A minibinder against a Bacillales group-specific protein

The target is a group-specific protein from Bacillales, possibly a single domain of it: MLSSNKNGCDDNCPPRPLTENEQSLTFSNCVPVSGTSSTTGNIVFTADPEIDVTMIGSFESTNGVGFNALIVFNSRPSMNLNVPPVDSATFIFNDIREIALFSLVGGQEYTGIFKYKVSFTFEA

The starting binder is: SEELREAVEIAEEAFRAAEEAAAEEEEAEVEAVIRVYIPSELEFQRFAMRFLRRIRRKSKRFANSIEVEAIRGGPGEPDTLRLKVRPRRRR

This is the structural model for those sequences.
Amino acid sequence: MLSSNKNGCDDNCPPRPLTENEQSLTFSNCVPVSGTSSTTGNIVFTADPEIDVTMIGSFESTNGVGFNALIVFNSRPSMNLNVPPVDSATFIFNDIREIALFSLVGGQEYTGIFKYKVSFTFEA
Amino acid sequence: SEELREAVEIAEEAFRAAEEAAAEEEEAEVEAVIRVYIPSELEFQRFAMRFLRRIRRKSKRFANSIEVEAIRGGPGEPDTLRLKVRPRRRR
């Protein structure tokens, strides 16, 4: 097996075909995540206050300890996204201010992969 | 920062290469690679978001689409932003 040159993320981010008339700017990232606390959030995303983007994201648990992702929005109530052990969850949201992870079992280390794509789409 | 300025300059070079490819009627996706050393994931993410903000205005005249992919390096290796730039379609 060849050594990984990525952030422990071997899965592709699916390419998003663009129509010929669409203008867009996108950024994708794939981040290994881990933590042990069920009460202190592990912040894995913080929005830039001057950028209003839409995020398509997924969390995958890679061990026997799952986690919750608390998605904090700027102007609406937070949402909790449960990621069971060795399972995954996906989402599409705008208006995200912050995302923090919490272990499902306090004191036990969850591990996972956070893949996301943020985008602007605009006309020229 | 100096790294942000340098990253934007590399992106601008890619935009102009895409413009040149479109003028020659080549169907080319221009790719550029930006290497940075950012010690934390959140700081790298913030750098990337500021990078996106800076290049958004510059890209409107040159490119139909820009895709930026983060590739985190292994120990001792730089992190990478890989740009794929499609030329603006001519009318």
């Amino acid at each position: 097996m060849l050594s990984s040159n990525k952030n422990g993320c071997d899965d592709n981010c699916p390419p998003r075909p663009l129509t010929e008339n669409e203008q867009s700017l996108t950024f994708s990232n794939c981040v290994p995540v881990s933590g042990t606390s069920s009460t202190t959030g592990n912040i894995v995303f913080t929005a830039d206050p001057e950028i209003d983007v839409t995020m398509i994201g997924s969390f995958e648990s890679t061990n026997g300890v799952g986690f919750n992702a608390l998605i904090v929005f700027n102007s609406r109530p937070s949402m909790n996204l449960n990621v069971p052990p060795v399972d995954s969850a996906t989402f599409i949201f705008n208006d995200i201010r912050e995302i923090a992870l919490f272990s499902l079992v306090g004191g036990q280390e969850y591990t996972g992969i956070f893949k996301y794509k943020v985008s602007f789409t605009f006309e020229a | 920062s100096e790294e942000l300025r340098e990253a934007v300059e590399i992106a601008e070079e890619a935009f102009r290469a895409a413009e040149e490819a479109a003028a020659e009627e080549e169907e080319a996706e221009v790719e550029a690679v930006i290497r940075v050393y950012i010690p934390s994931e959140l700081e790298f993410q913030r750098f990337a978001m500021r990078f996106l903000r800076r290049i958004r205005r510059k890209s409107k005249r040159f490119a139909n689409s820009i895709e930026v992919e983060a590739i985190r390096g292994g120990p001792g290796e730089p992190d990478t932003l890989r740009l794929k730039v499609r030329p603006r379609r001519r009318r």

Every structure here is computed, and every verdict on binding is inferred from those models rather than measured.

Mutant 1. N64→D/A70→G alters the binder's second strand, which pairs with a strand of the target. N64 hydrogen-bonds backbone to backbone with target S24, and A70 does so with S28 while resting against F27 and N29. Introducing these changes raises the predicted affinity. Both positions keep their backbone bonds, although glycine gives up the contacts with F27 and N29. The contacts don't explain the gain, and neither change can be credited alone. Both carry forward.

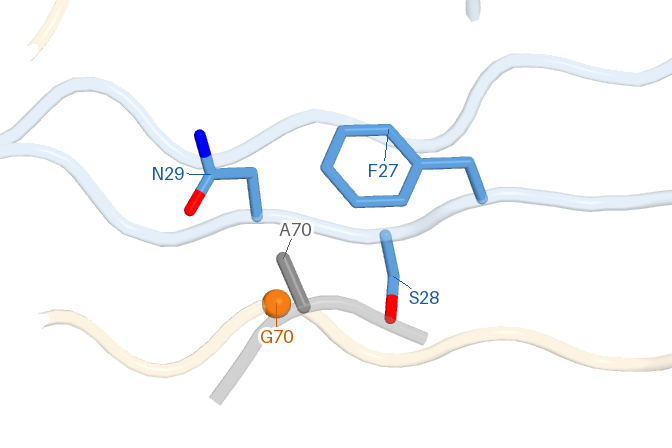
A70→G beside target F27, S28 and N29, with the old side chain in gray, the new one in orange and target residues in blue. Dashes in these pictures mark polar contacts in a single prediction; a bond that most other predictions lack is treated as absent in the text.

Mutant 2. D64→V replaces the aspartate whose backbone pairs with target S24. With this change, the binder is predicted to bind far less tightly than the best design so far. V64 holds no lasting contact with the target. Position 64 follows directly on a loop, and aspartate and asparagine tolerate turn-like backbone angles that a β-branched valine resists, which may be why the pairing is lost.

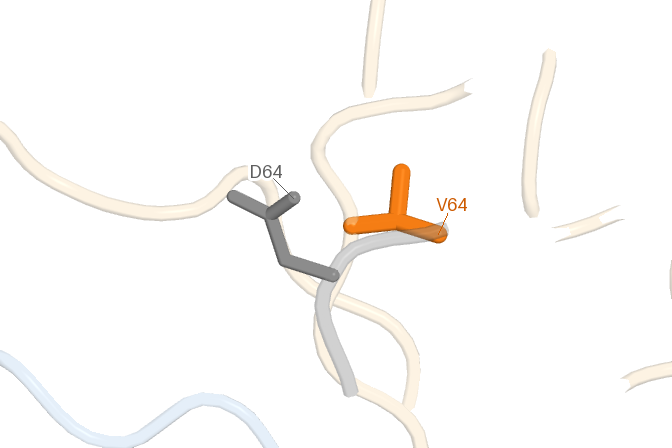
D64→V, with the old binder laid onto the new pose and no target residue near enough to draw.

Mutant 3. R56→L is in the binder's second helix, where the arginine lies against target F120 and F122. The outcome is a predicted loss of binding. Leucine keeps both rings and adds L25, but elsewhere binder Q45 loses its hydrogen bond to the V44 backbone and its contact with Y116. Arginine's long, flat-tipped side chain may suit the aromatic rings better, with leucine seating the helix a little differently.

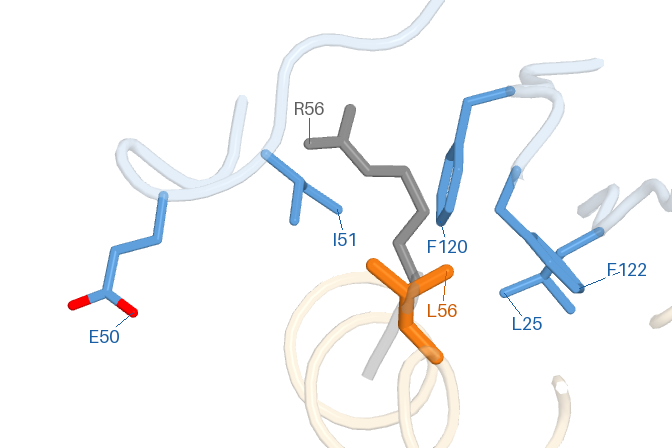
R56→L among target L25, E50, I51, F120 and F122.

Mutant 4. R56→N/I66→T changes that same arginine along with I66 in the binder's strand, which pairs with the backbone of target S24 and T26 and leans on L25. Edited this way, the binder is expected to bind far less strongly. No reliable complex emerges. Both changes put small polar groups against hydrophobic target residues, so either could be responsible.

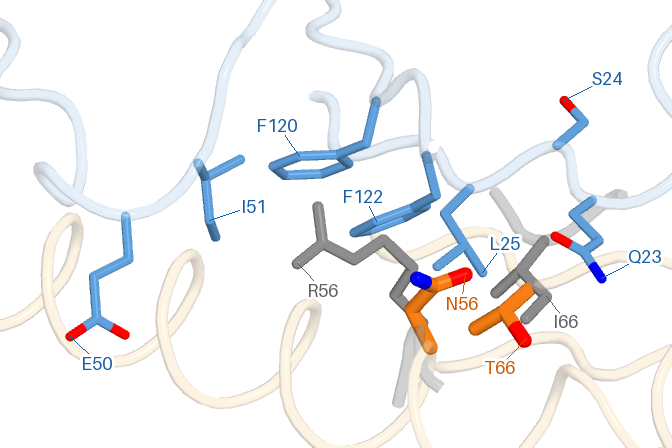
R56→N/I66→T near target S24, L25, F120 and F122.

Mutant 5. A28→G/I66→T takes in a binder loop alanine that has no regular contact with the target, and again the isoleucine over target L25. Here, predicted binding gets much worse. G28 stays out of the interface, and T66 keeps the S24, T26 and L25 contacts, so the contacts offer no explanation. Burying a hydroxyl against L25 could be costly, though glycine might also loosen the binder.

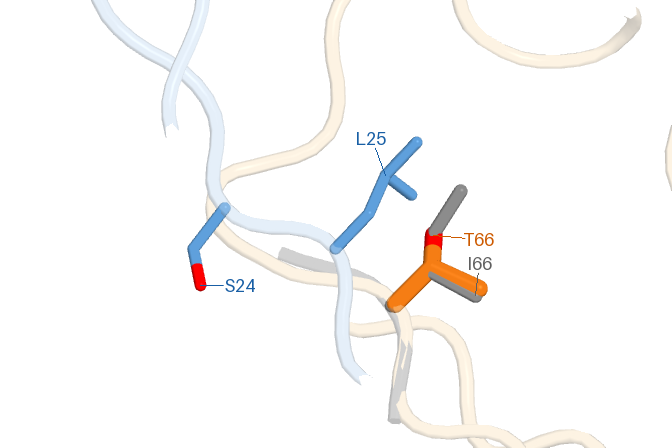
I66→T beside target S24 and L25.

Mutant 6. I66→T/E67→R alters neighbors in the binder's strand: I66 meets target S24, L25 and T26, while E67 only grazes T26. Introducing these changes sharply lowers the predicted affinity. The binder adopts a different pose, in which T66 retains only the S24 pairing and R67 reaches the R16 backbone and L18 in a target loop. Those new contacts apparently cannot make up for the disrupted strand pairing, though the blame can't be divided between the changes.

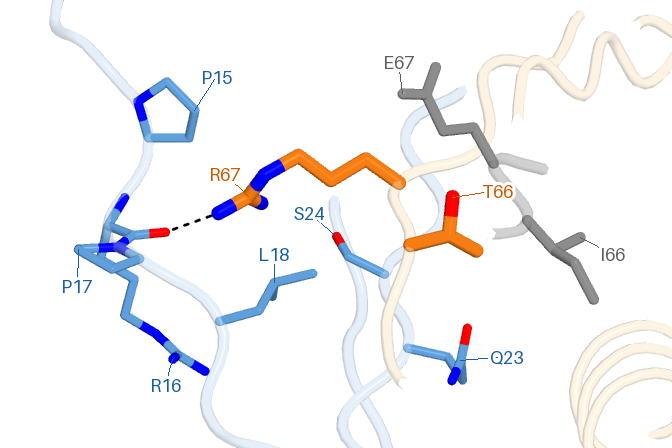
I66→T/E67→R, with the old binder laid onto the new pose, near target R16, L18, Q23 and S24.

Mutant 7. R56→V shortens the helix residue that covers target F120 and F122. With it, the binder appears in the model to bind less tightly. Valine touches L25 and F122 but no longer F120. Since leucine also falls short, hydrophobicity alone seems insufficient here, and arginine's length or charged tip probably matters.

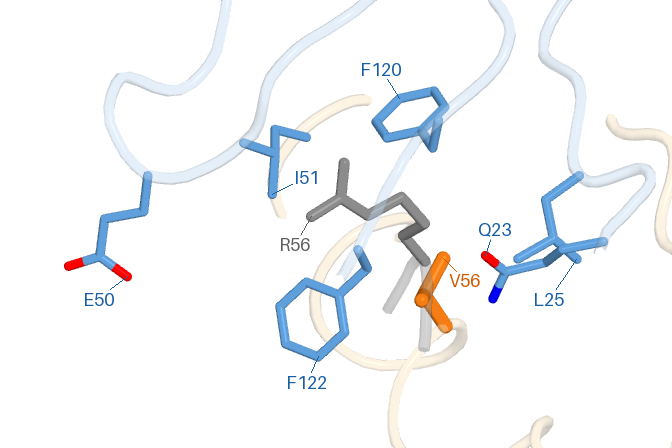
R56→V with target L25, F120 and F122 nearby.

Mutant 8. I66→N changes only the binder residue that pairs with target S24 and T26 and sits over L25. The outcome is a large predicted loss of binding, and the model cannot place the binder with confidence. Asparagine is polar and a poor strand former, so it probably undermines both packing and pairing. This also makes T66 a stronger suspect in the earlier double mutants.

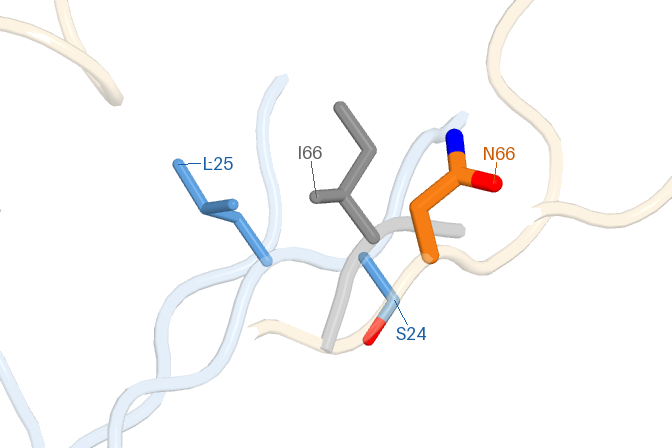
I66→N, with the mutant laid onto the earlier design's pose, beside target S24 and L25.

Mutant 9. R53→Q removes a charge from the binder's helix, where arginine forms salt bridges with D48 and E50 in a target loop and lies against E50 and I51. So edited, the binder is expected to bind about as strongly. Glutamine keeps only the I51 contact. The salt bridges seem to add little, perhaps because water competes for those charges. R53 stays.

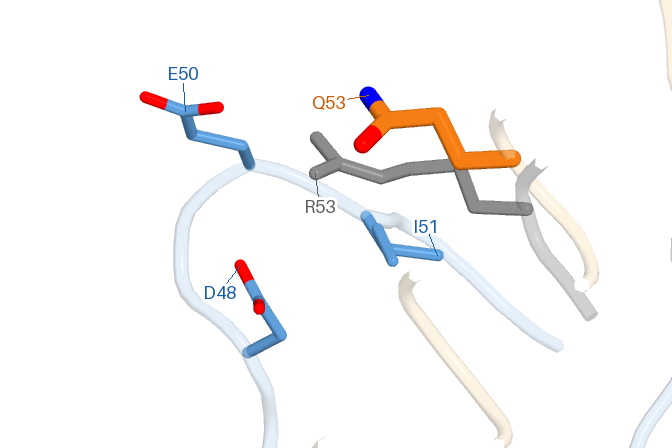
R53→Q facing target D48, E50 and I51.

Mutant 10. L52→I/L81→I swaps two binder leucines for their isomer. L52, in the helix, rests on target L25 and F27, and L81, in the third strand, just brushes F27. For this pair, predicted binding gets much worse. I52 keeps its partners and adds F120, I81 loses touch with the target, and binder Q45 loses Y116. Branching next to the backbone may strain the helix or disturb the binder's core, but the two changes can't be separated.

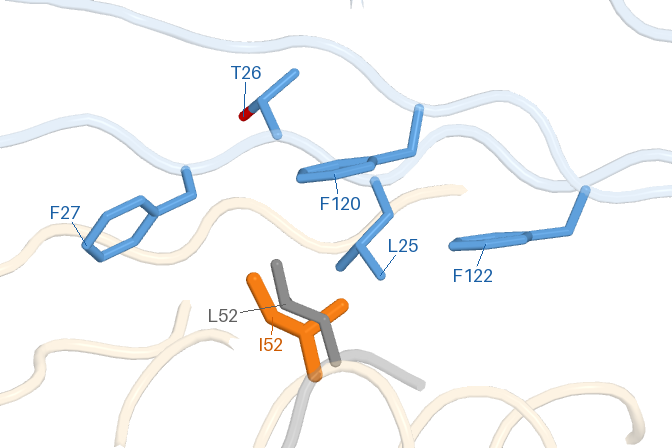
L52→I among target L25, F27, F120 and F122.

Mutant 11. E41→D shortens a binder helix residue that hydrogen-bonds to target N29 and touches V31. Introducing it raises the predicted affinity. D41 keeps V31 but drops the N29 bond. Elsewhere, binder R53 gains packing against D48, while Q45 loses V44 and Y116 and M49 loses F27. These contacts don't account for the gain, though a shorter side chain may let the helix settle more comfortably. D41 carries forward.

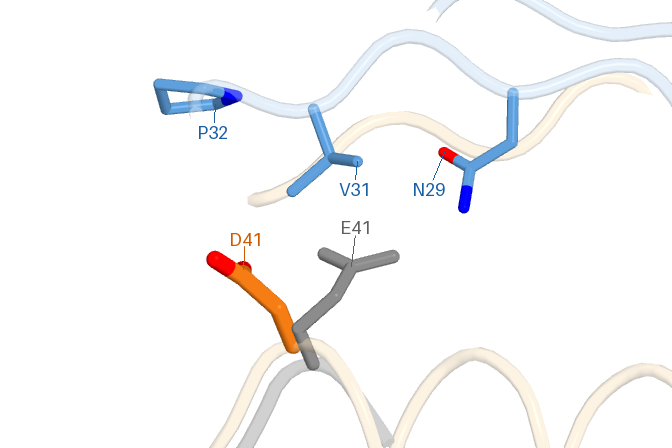
E41→D near target N29, V31 and P32.

Mutant 12. R53→V replaces the binder arginine that now lies along target D48, E50 and I51 and forms salt bridges with the acidic pair. With valine, the modelled binder appears to bind about as tightly. It touches the same residues without any salt bridge. As with glutamine, the charge looks dispensable, and the I51 contact is what all the versions share. R53 again stays.

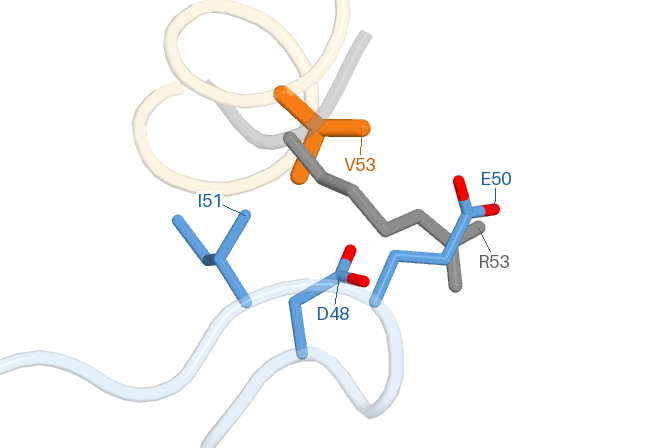
R53→V facing target D48, E50 and I51.

Mutant 13. M49→L/I66→V changes the helix methionine resting on target F45 and the strand isoleucine that meets S24, L25 and T26. The outcome is a predicted gain in binding. L49 keeps F45 and adds A47 and D48, while V66 preserves the pairing and the L25 contact. Binder R56 trades F122 for L25, R53 loses its packing against D48, and A63 loses a backbone bond to Q23. Leucine may fill its site better, and valine has threonine's shape without the hydroxyl, but neither is tested alone. Both carry forward.

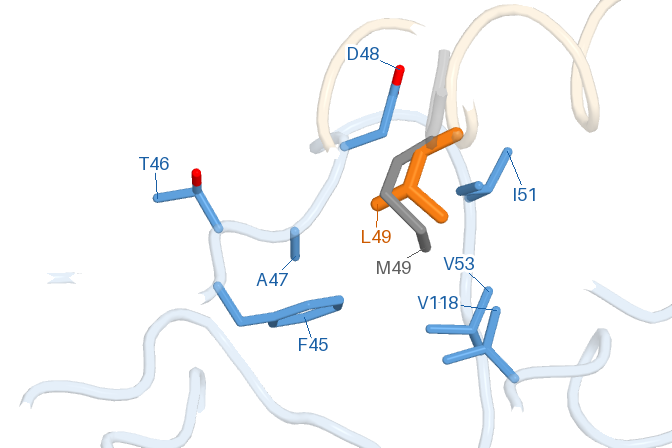
M49→L among target F45, T46, A47, D48 and V118.

Mutant 14. A48→E/E67→Y enlarges the binder's helix alanine against target F27 and replaces the strand glutamate that skims P15 and T26. With these changes, the binder is expected to bind far less strongly, and no dependable pose is found. Glutamate would push bulk and charge against an aromatic ring, a plausible cause, although the tyrosine may be as much to blame.

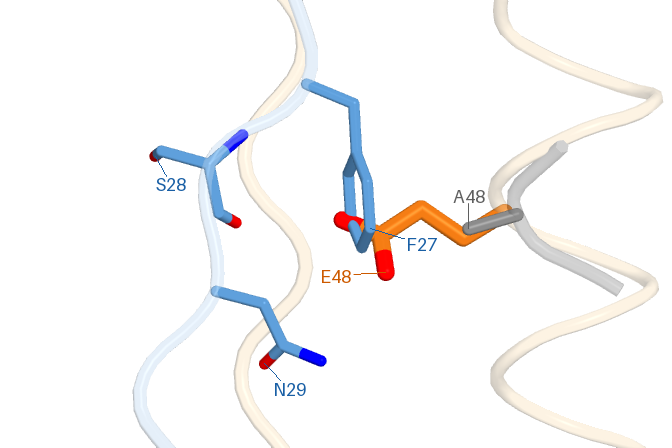
A48→E, with the mutant laid onto the earlier design's pose, beside target F27, S28 and N29.

Mutant 15. D41→E/R88→N restores the original glutamate where D41 touches target V31, and replaces an arginine near the binder's C-terminus that only brushes Q23. This time, predicted binding gets much worse. E41 regains the N29 bond, and binder Q45 hydrogen-bonds to V44 and Y116, but R46 loses its bond to T46. N88 remains marginal at Q23. The result fits the earlier preference for aspartate, though R88→N may contribute, and added hydrogen bonds evidently guarantee nothing.

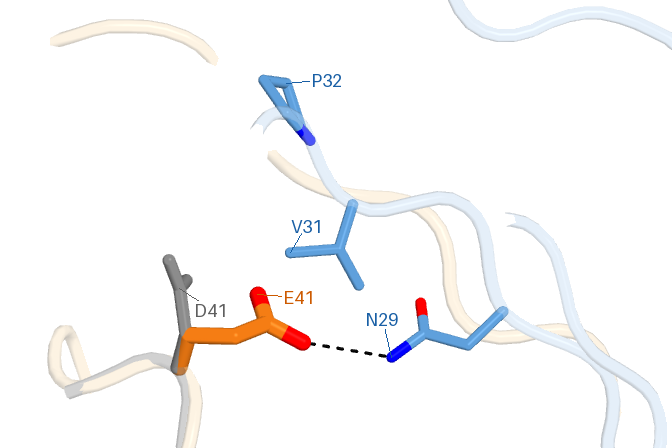
D41→E near target N29, V31 and P32.

Mutant 16. D64→Y puts an aromatic ring on the binder residue paired with target S24. Introducing it lowers the predicted affinity. Y64 is left only glancing off S24, while binder R46 loses its bond to T46 and R56 its contact with L25. Like valine, tyrosine seems unable to hold the backbone geometry that aspartate and asparagine allow at the start of the strand.

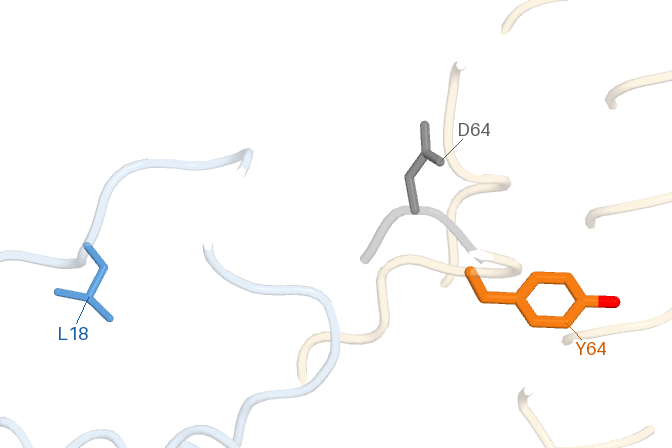
D64→Y with target L18 nearby.

Mutant 17. E67→L changes just the binder glutamate that lightly touches target P15 and T26. With leucine, the binder appears in the prediction to bind far less tightly, and its position becomes uncertain. Such faint contacts don't explain so large an effect. The acid may help through overall electrostatics or by supporting the binder's own sheet, which would also fit the results with arginine and tyrosine.

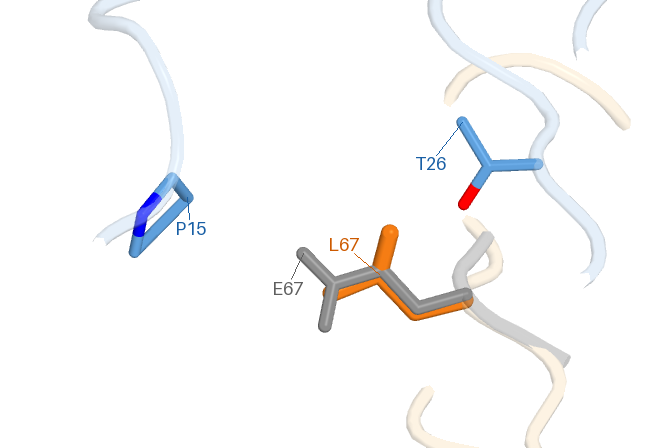
E67→L, with the mutant laid onto the earlier design's pose, near target P15 and T26.

Mutant 18. K60→Q/E69→Q neutralizes two binder residues. K60, in the helix, lies against target Q23 and makes a backbone hydrogen bond to it, while E69, in the strand, grazes F27 and S28. The outcome is no real change in predicted binding. Q60 lets go of the target and Q69 only brushes S28, suggesting that these peripheral contacts count for little. Neither change is kept.

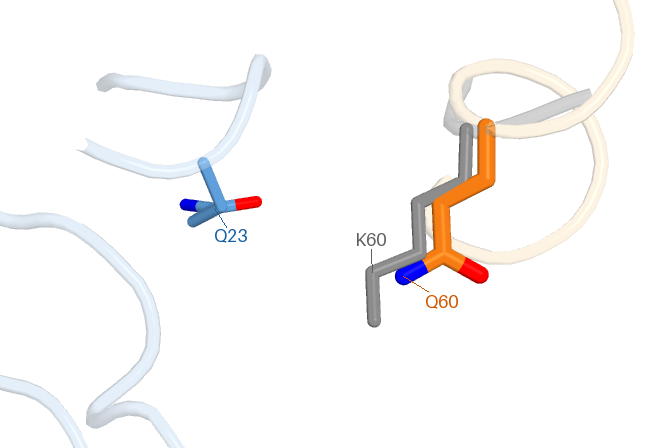
K60→Q beside target Q23.

The best design overall is mutant 13, which carries E41→D/M49→L/N64→D/I66→V/A70→G. Its modelled interface is confident, and it is predicted to bind far better than the start: SEELREAVEIAEEAFRAAEEAAAEEEEAEVEAVIRVYIPSDLEFQRFALRFLRRIRRKSKRFADSVEVEGIRGGPGEPDTLRLKVRPRRRR

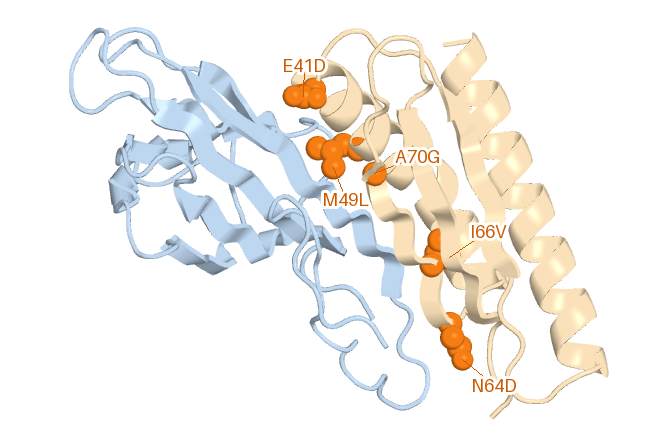
The final complex, with the target in pale blue, the binder in pale orange and side chains that differ from the start as orange spheres.

The predictions favor a binder that extends the target's sheet, pairing positions 64, 66, 68 and 70 with the backbone of target S24, T26 and S28. Position 64 does best with aspartate or asparagine, and poorly with valine or tyrosine. Position 66 wants a nonpolar, β-branched residue over L25, either valine or isoleucine. V68, never varied, covers F27, and glycine is accepted at 70. E67 is worth keeping despite its faint contacts.

Alongside the strand, the models favor a helix that covers the target's hydrophobic face: L42 and L49 at F45, A48 at F27, L52 and I55 at L25, and R56 at L25 and F120. Aspartate is preferred to glutamate at 41, and Q45 and R46 hydrogen-bond to target T46. Position 53 tolerates glutamine or valine, and 60 and 69 accept glutamine together.

The changes to avoid are polar side chains at 66 and shorter replacements for R56. A charge at 48, isoleucine at 52 and 81, and the loss of R88 are also suspect, though each appears only in a double mutant. Overall, the predictions favor intact strand pairing and well-fitted nonpolar packing over additional salt bridges or side-chain hydrogen bonds.